The target was the sugar 3,4-ketoisomerase QdtA cupin domain-containing protein from Actinomycetes.

Target sequence: MAERTFPVHRDDRGELLVVEGDELEFPIRRVFTVVGRAGGAPRGGHRATCTELIVLVCGSATVTLGRAGTPDAVRVLEKPGDSVTIASGDHVDYQLDGAHSVVAVLCDEPYRSPS

Starting nanobody, numbered sequentially: QVQLQESGGGLVQAGGSLRLSCAASGSSVSSYTIGWYRQAPGKEREFVAGIFVTGTTYYADSVKGRFTISRDNAKNTVYLQMNSLKPEDTAVYYCAVKDDSDEFSYIDDEDAYIYWGQGTQVTVSS

The two are predicted to dock like this:
């Protein structure tokens, strides 16, 4: 179950998914997209070092969150605009359903190489 | 540093079961993504199963429904329960720790696995 669903505007020309930066509780400093693949293997497994807002663009995805001392939480993103926010320190992985599935990830810090 | 030691391999008849163990030392298995790989003679090493820190599991299609990965944090050990074994499952089985600092890697990306055990032989006779 998604935490928030961002607006999608549809007409005969297509769909427009909107995230307004002023409506977020953090500044957007980085955006990247993840396109799924056939087989649907999960990816990530990393510990977030900043805020990450994961927004479903198309298809579907499952996001699993883990924190020391708490049960895992599972968020299913089923329609465009469905989202989940990852806090710094959370372990996160996500599984996109096939190559048609896409998420956008909006972060409050720029990319830093692992050291 | 994590050191890994596999055990539980052996000879078993088709249809049988084995449980492999991957005992870790030097660090806790609860802190890492753990994967099982296998390599049959003359073949490339292939992903079998994996478990993320979150507990999310994933299986290769060839073993799905027959194999189960699990983690016992108290024993600092990851298990691979192998049921309904087939001759095609004959291989050396390795456990490995994934480098999760790369947020882009998939659980089955072999290049993301940085510490490997020595391997344990599983032989399934027909």
């Amino acid at each position: 179950m998604a935490e928030r669903t961002f607006p999608v505007h549809r007409d005969d020309r297509g769909e427009l998914l909107v995230v307004e930066g002023d409506e977020l509780e953090f500044p957007i400093r980085r955006v990247f997209t993840v396109v799924g693949r056939a087989g649907g293997a999960p990816r990530g497994g990393h510990r977030a070092t900043c805020t990450e807002l994961i927004v479903l663009v198309c298809g579907s995805a499952t996001v699993t969150l883990g924190r020391a001392g708490t049960p895992d939480a599972v968020r299913v993103l089923e329609k465009p605009g469905d989202s989940v926010t990852i806090a710094s320190g959370d372990h996160v992985d996500y599984q996109l359903d096939g190559a048609h599935s896409v998420v956008a990830v909006l972060c409050d810090e720029p990319y830093r190489s692992p050291s | 540093q994590v050191q890994l030691q596999e055990s539980g391999g052996g000879l078993v008849q088709a249809g049988g079961s084995l449980r492999l163990s991957c005992a870790a030392s030097g660090s806790s298995v609860s802190s890492y993504t753990i994967g099982w790989y296998r390599q049959a003679p003359g073949k490339e090493r292939e992903f079998v199963a994996g478990i993320f820190v979150t507990g999310t599991t994933y299986y290769a299609d060839s073993v799905k429904g027959r194999f189960t990965i699990s983690r016992d944090n108290a024993k600092n050990t990851v298990y691979l329960q192998m049921n309904s074994l087939k001759p095609e499952d004959t291989a050396v089985y390795y456990c490995a720790v994934k480098d999760d600092s790369d947020e882009f890697s998939y659980i089955d990306d072999e290049d993301a696995y940085i510490y490997w055990g020595q391997g344990t032989q599983v032989t399934v006779s027909s």

All structures and outcomes here were computed, and binding was never measured.

## Mutant 1

Substituting D102->E, E103->K and I107->D in CDR3 of the starting design, the first template, was expected to reduce affinity sharply. No reliable pose emerged. E103 had formed a salt bridge with target R30, which lysine would probably repel, and I107 had packed against target P42.

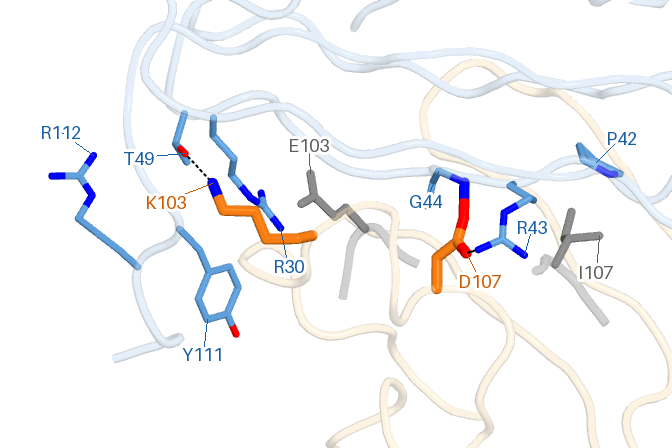
E103->K and I107->D near target R30 and P42, with old side chains gray, new ones orange and target residues blue. Only one of the repeated predictions is pictured each time, with dashes for its possible hydrogen bonds; the description keeps to bonds found in a majority of the models.

## Mutant 2

With Y58->R in CDR2 and Y106->F and D108->A in CDR3, the nanobody was far less likely to bind, by the model. It could not be placed confidently. Y58 had hydrogen-bonded to the target's G39 backbone, Y106 had lain against target R37 and R43, and D108 had paired with R37. Their separate contributions were unresolved.

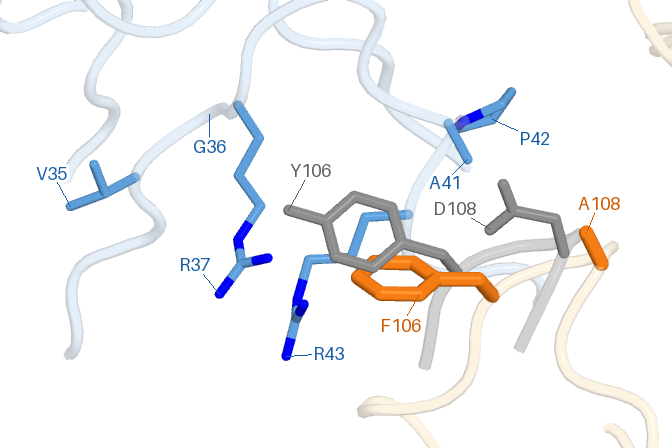
Y106->F and D108->A beside target R37, A41 and R43.

## Mutant 3

Y58->N alone left predicted affinity about level. Asparagine still touched target P42 but lost the contacts with G39 and A41, suggesting that these added little.

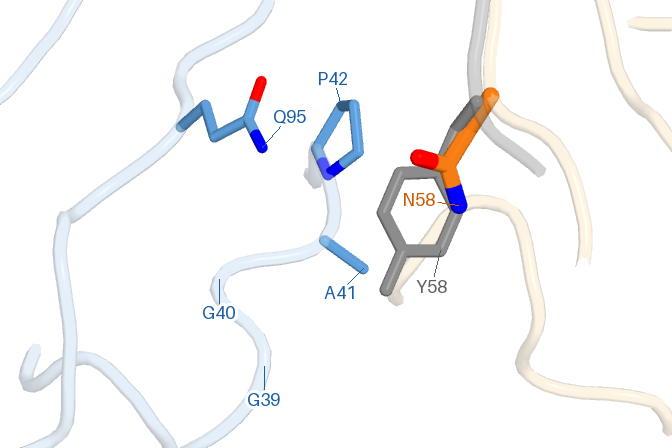
Y58->N with target G39, A41 and P42.

## Mutant 4

Y106->E was expected to enhance affinity and became the template. Tyrosine had only packed against target R37, A41 and R43, whereas glutamate formed salt bridges with both arginines. Charge complementarity with this basic loop was the likely benefit.

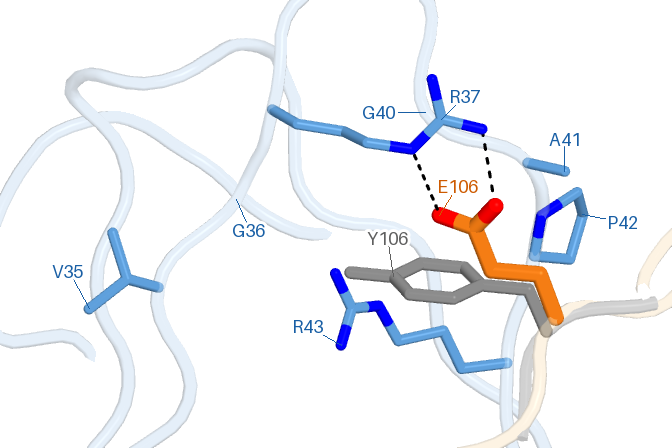
Y106->E alongside target R37 and R43.

## Mutant 5

T54->G in CDR2, with S101->A and F104->Y in CDR3, came out ahead in the prediction, and all three were carried forward. Glycine gave up threonine's packing and its hydrogen bond to target D93, while neighboring V53 gained a backbone hydrogen bond to target G45. The backbones of A101 and Y104 bonded to target Y111 and R43, respectively. Closer main-chain pairing may have helped, though no single substitution could be credited.

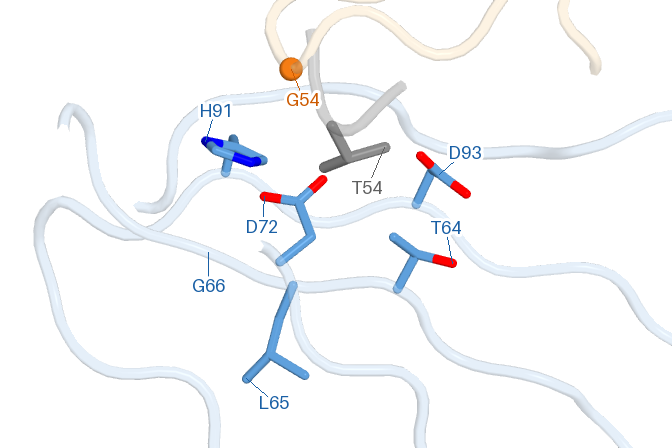
T54->G near target T64, H91 and D93.

## Mutant 6

The CDR3 substitution D99->Y fell far behind the template in the prediction. Aspartate had rested against target P114, while tyrosine found no lasting contact. The ring may have disturbed the shape of CDR3.

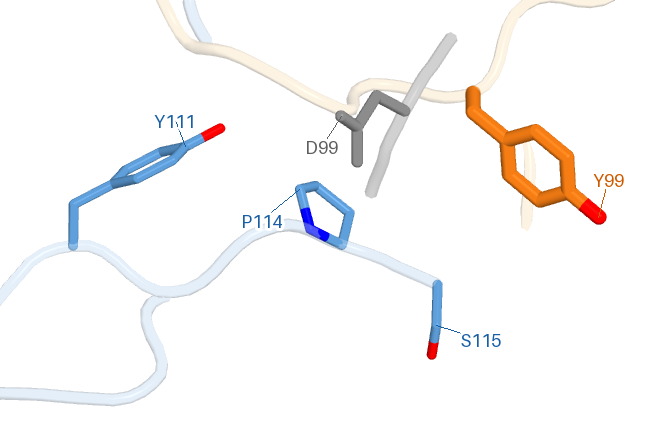
D99->Y near target Y111, P114 and S115.

## Mutant 7

Combining F52->K in CDR2 with Y104->K and D108->E made binding much less likely, by the model. The pose became uncertain. F52 had covered the target's P42–G45 stretch and D93, and Y104 had bonded to target R43 through its backbone. Replacing both rings with positive charges near that arginine was plausibly costly.

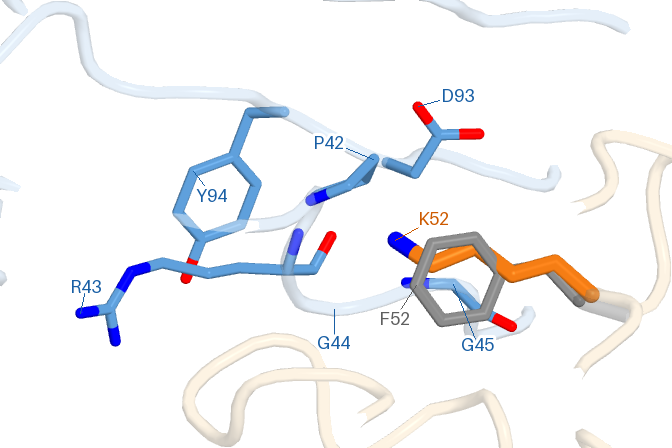
F52->K, overlaid on the template's pose, with target P42–G45 and D93.

## Mutant 8

G54->T, E103->H and S105->E together were expected to reduce affinity. Threonine regained its earlier contacts, V53 lost target G45, and E105 kept serine's backbone bond to target G44. Histidine hydrogen-bonded to target H46, E52 and Y94 and relieved the like-charge pairing with E52, but gave up the R30 salt bridge, which may have mattered more.

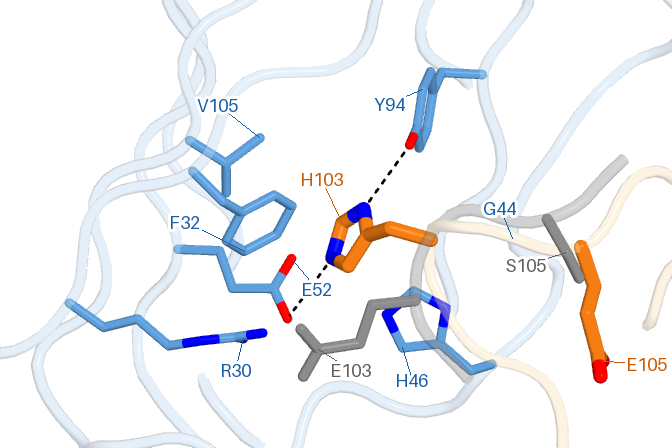
E103->H and S105->E among target R30, G44, H46, E52 and Y94.

## Mutant 9

A large drop in predicted affinity followed D99->Y, D100->Q and E106->W. Y99 again lost hold of target P114. Glutamine forfeited D100's salt bridge to target R112 and hydrogen bonds to target S115, and tryptophan exchanged the R37 and R43 salt bridges for packing. Since D99->Y had been so damaging alone, the cost of the other substitutions was unclear.

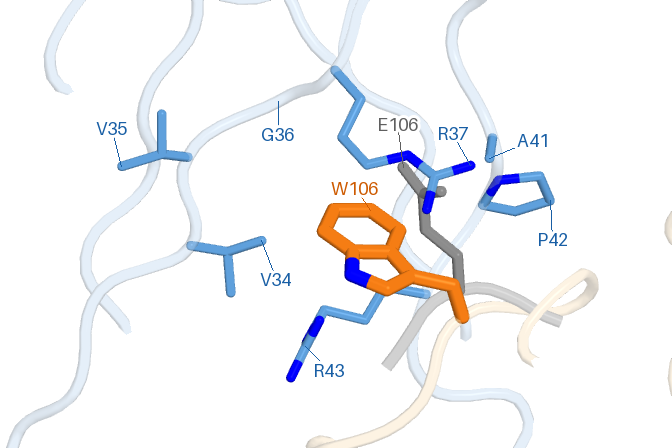
E106->W against target V34, R37 and R43.

## Mutant 10

Y58->L made no appreciable difference in the prediction, and the template was kept. Leucine only grazed target A41, where tyrosine had packed against A41 and P42. As with asparagine, the ring appeared dispensable.

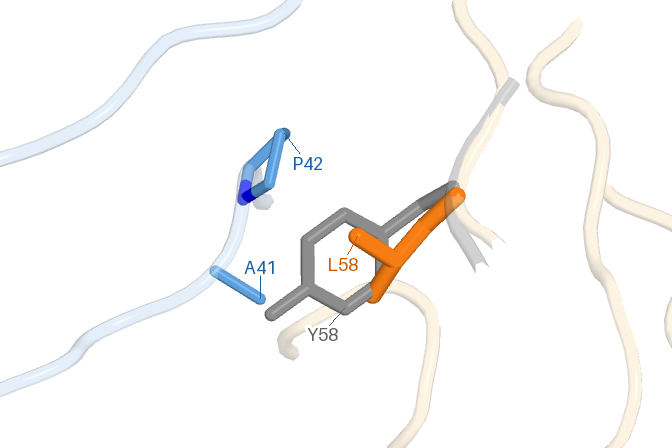
Y58->L beside target A41 and P42.

## Mutant 11

The mutant carrying F52->V, S105->V and I107->F was far less likely to bind, by the model. No dependable complex was obtained. Valine would cover less of the target than F52 had, and the other substitutions may have upset the backbone pairing of S105 and I107 with target G44 and P42.

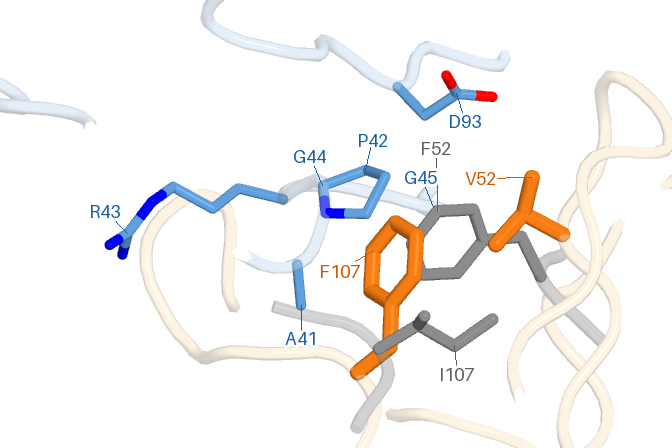
I107->F and F52->V around target P42–G45.

## Mutant 12

D99->F was expected to reduce affinity greatly. Phenylalanine kept the contact with target P114, but binder S105 lost its backbone bond to target G44. With tyrosine also disfavored, aspartate may have supported the CDR3 conformation, although the contacts did not fully explain so large an effect.

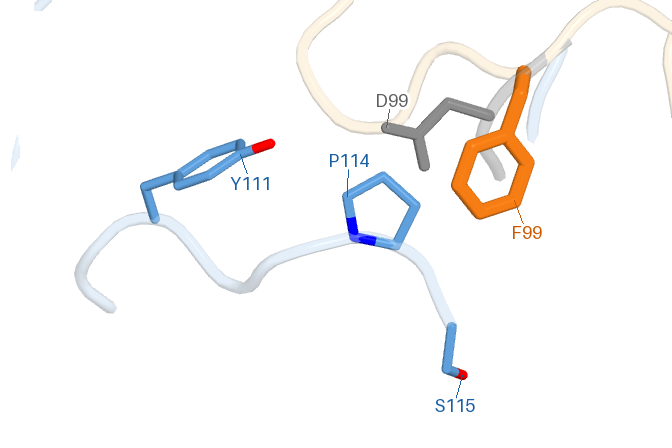
D99->F with target Y111 and P114.

## Mutant 13

F52->L, Y58->Q and A101->L came out far behind in the prediction. L52 no longer reached target R43 or G44, Q58 only brushed the target, and L101 lost alanine's backbone bond to target Y111. Position 58 had tolerated other substitutions, making 52 and 101 the likelier causes.

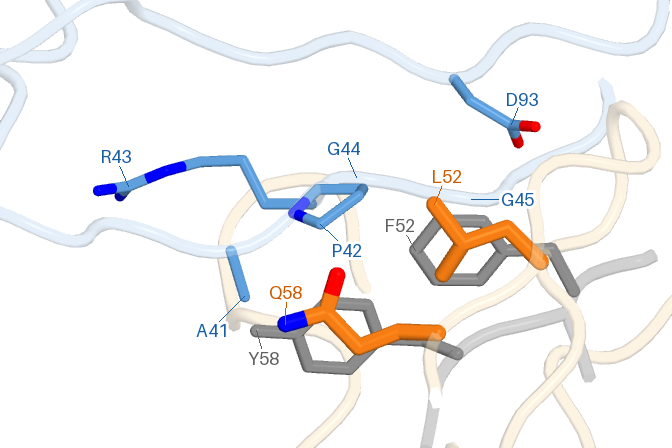
F52->L and Y58->Q near target A41–G45 and D93.

## Mutant 14

Introducing F52->H, D100->W and E103->Y made binding far less likely, by the model. The nanobody had no convincing placement. The acids that had paired with target R112 and R30 were gone, along with the phenylalanine, and bulky neutral rings could not reproduce those salt bridges.

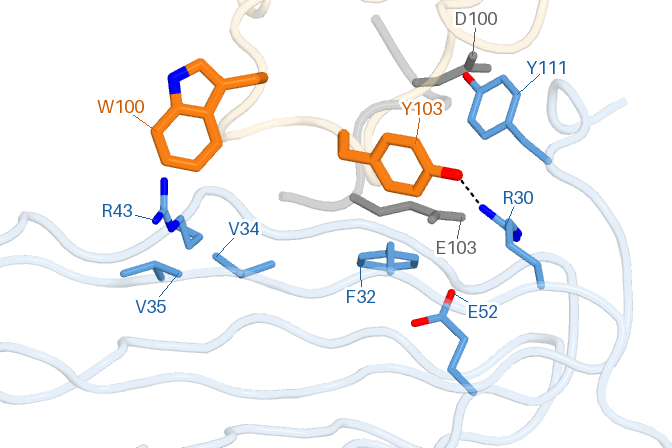
E103->Y and D100->W with target R30, F32 and Y111.

## Mutant 15

Predicted affinity dropped steeply with F52->L, D100->E and Y104->F. Leucine again covered less of the target, while F104 kept the backbone bond to target R43. E100 preserved the charge yet lost target R112 and S115, hinting that side-chain length mattered there.

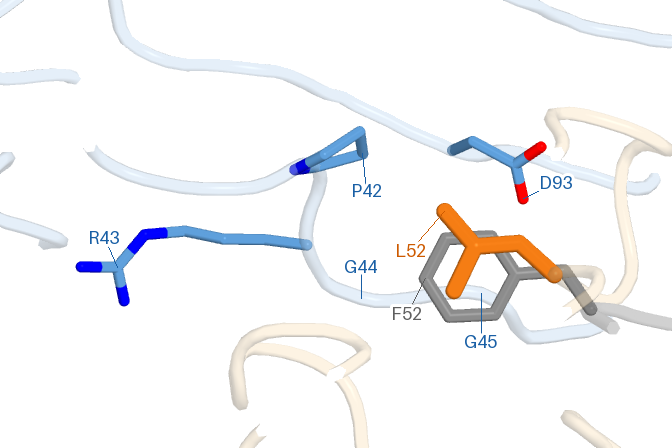
F52->L against target P42–G45 and D93.

## Mutant 16

T56->R in CDR2, with K98->T and D108->S in CDR3, was expected to enhance affinity, and all three were retained. Arginine turned threonine's hydrogen bond with target D93 into a salt bridge and packed against target P42. Positions 98 and 108 had little contact before or after. The new charge pair was a plausible cause, though untested alone, and the gain came despite losing V53's backbone bond to target G45.

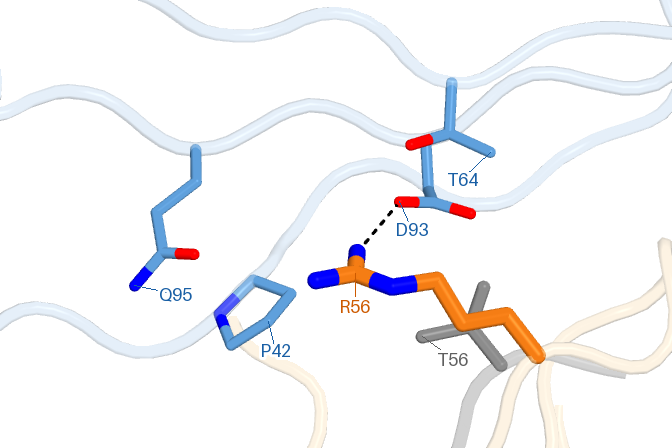
T56->R with target P42 and D93.

## What the predictions favored

Mutant 16 was the best design overall, with a confidently modelled interface, and came out far ahead of the start in the prediction. It carried T54->G, T56->R, K98->T, S101->A, F104->Y, Y106->E and D108->S.

Final sequence: QVQLQESGGGLVQAGGSLRLSCAASGSSVSSYTIGWYRQAPGKEREFVAGIFVGGRTYYADSVKGRFTISRDNAKNTVYLQMNSLKPEDTAVYYCAVTDDADEYSEISDEDAYIYWGQGTQVTVSS

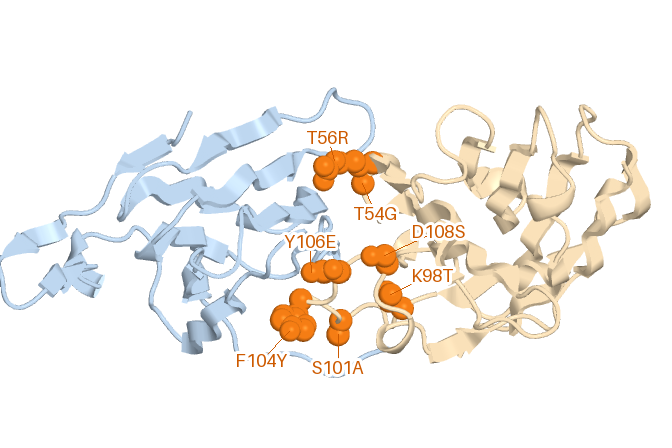
The final complex, with the target pale blue, the binder pale orange and side chains that differ from the start as orange spheres.

The predictions favored acidic CDR3 side chains facing the target's arginines: D100 at R112, E103 at R30 and E106 at R37. Only the last was tested by a single substitution. In CDR2, they favored F52 lying over target P42, R43 and G45, and R56 paired with target D93.

Main-chain contacts also carried the modelled interface. Binder Y104, S105 and I107 bonded to target R43, G44 and P42, and the small A101 reached target Y111. Position 58 accepted asparagine or leucine, and the best design managed with glycine at 54 and without charges at 98 or 108.

The clearest thing to avoid was an aromatic ring in place of D99. Every mutant that replaced F52, D100 or E103 also fell behind in the prediction, though always alongside other substitutions, so keeping those residues remained the safer choice.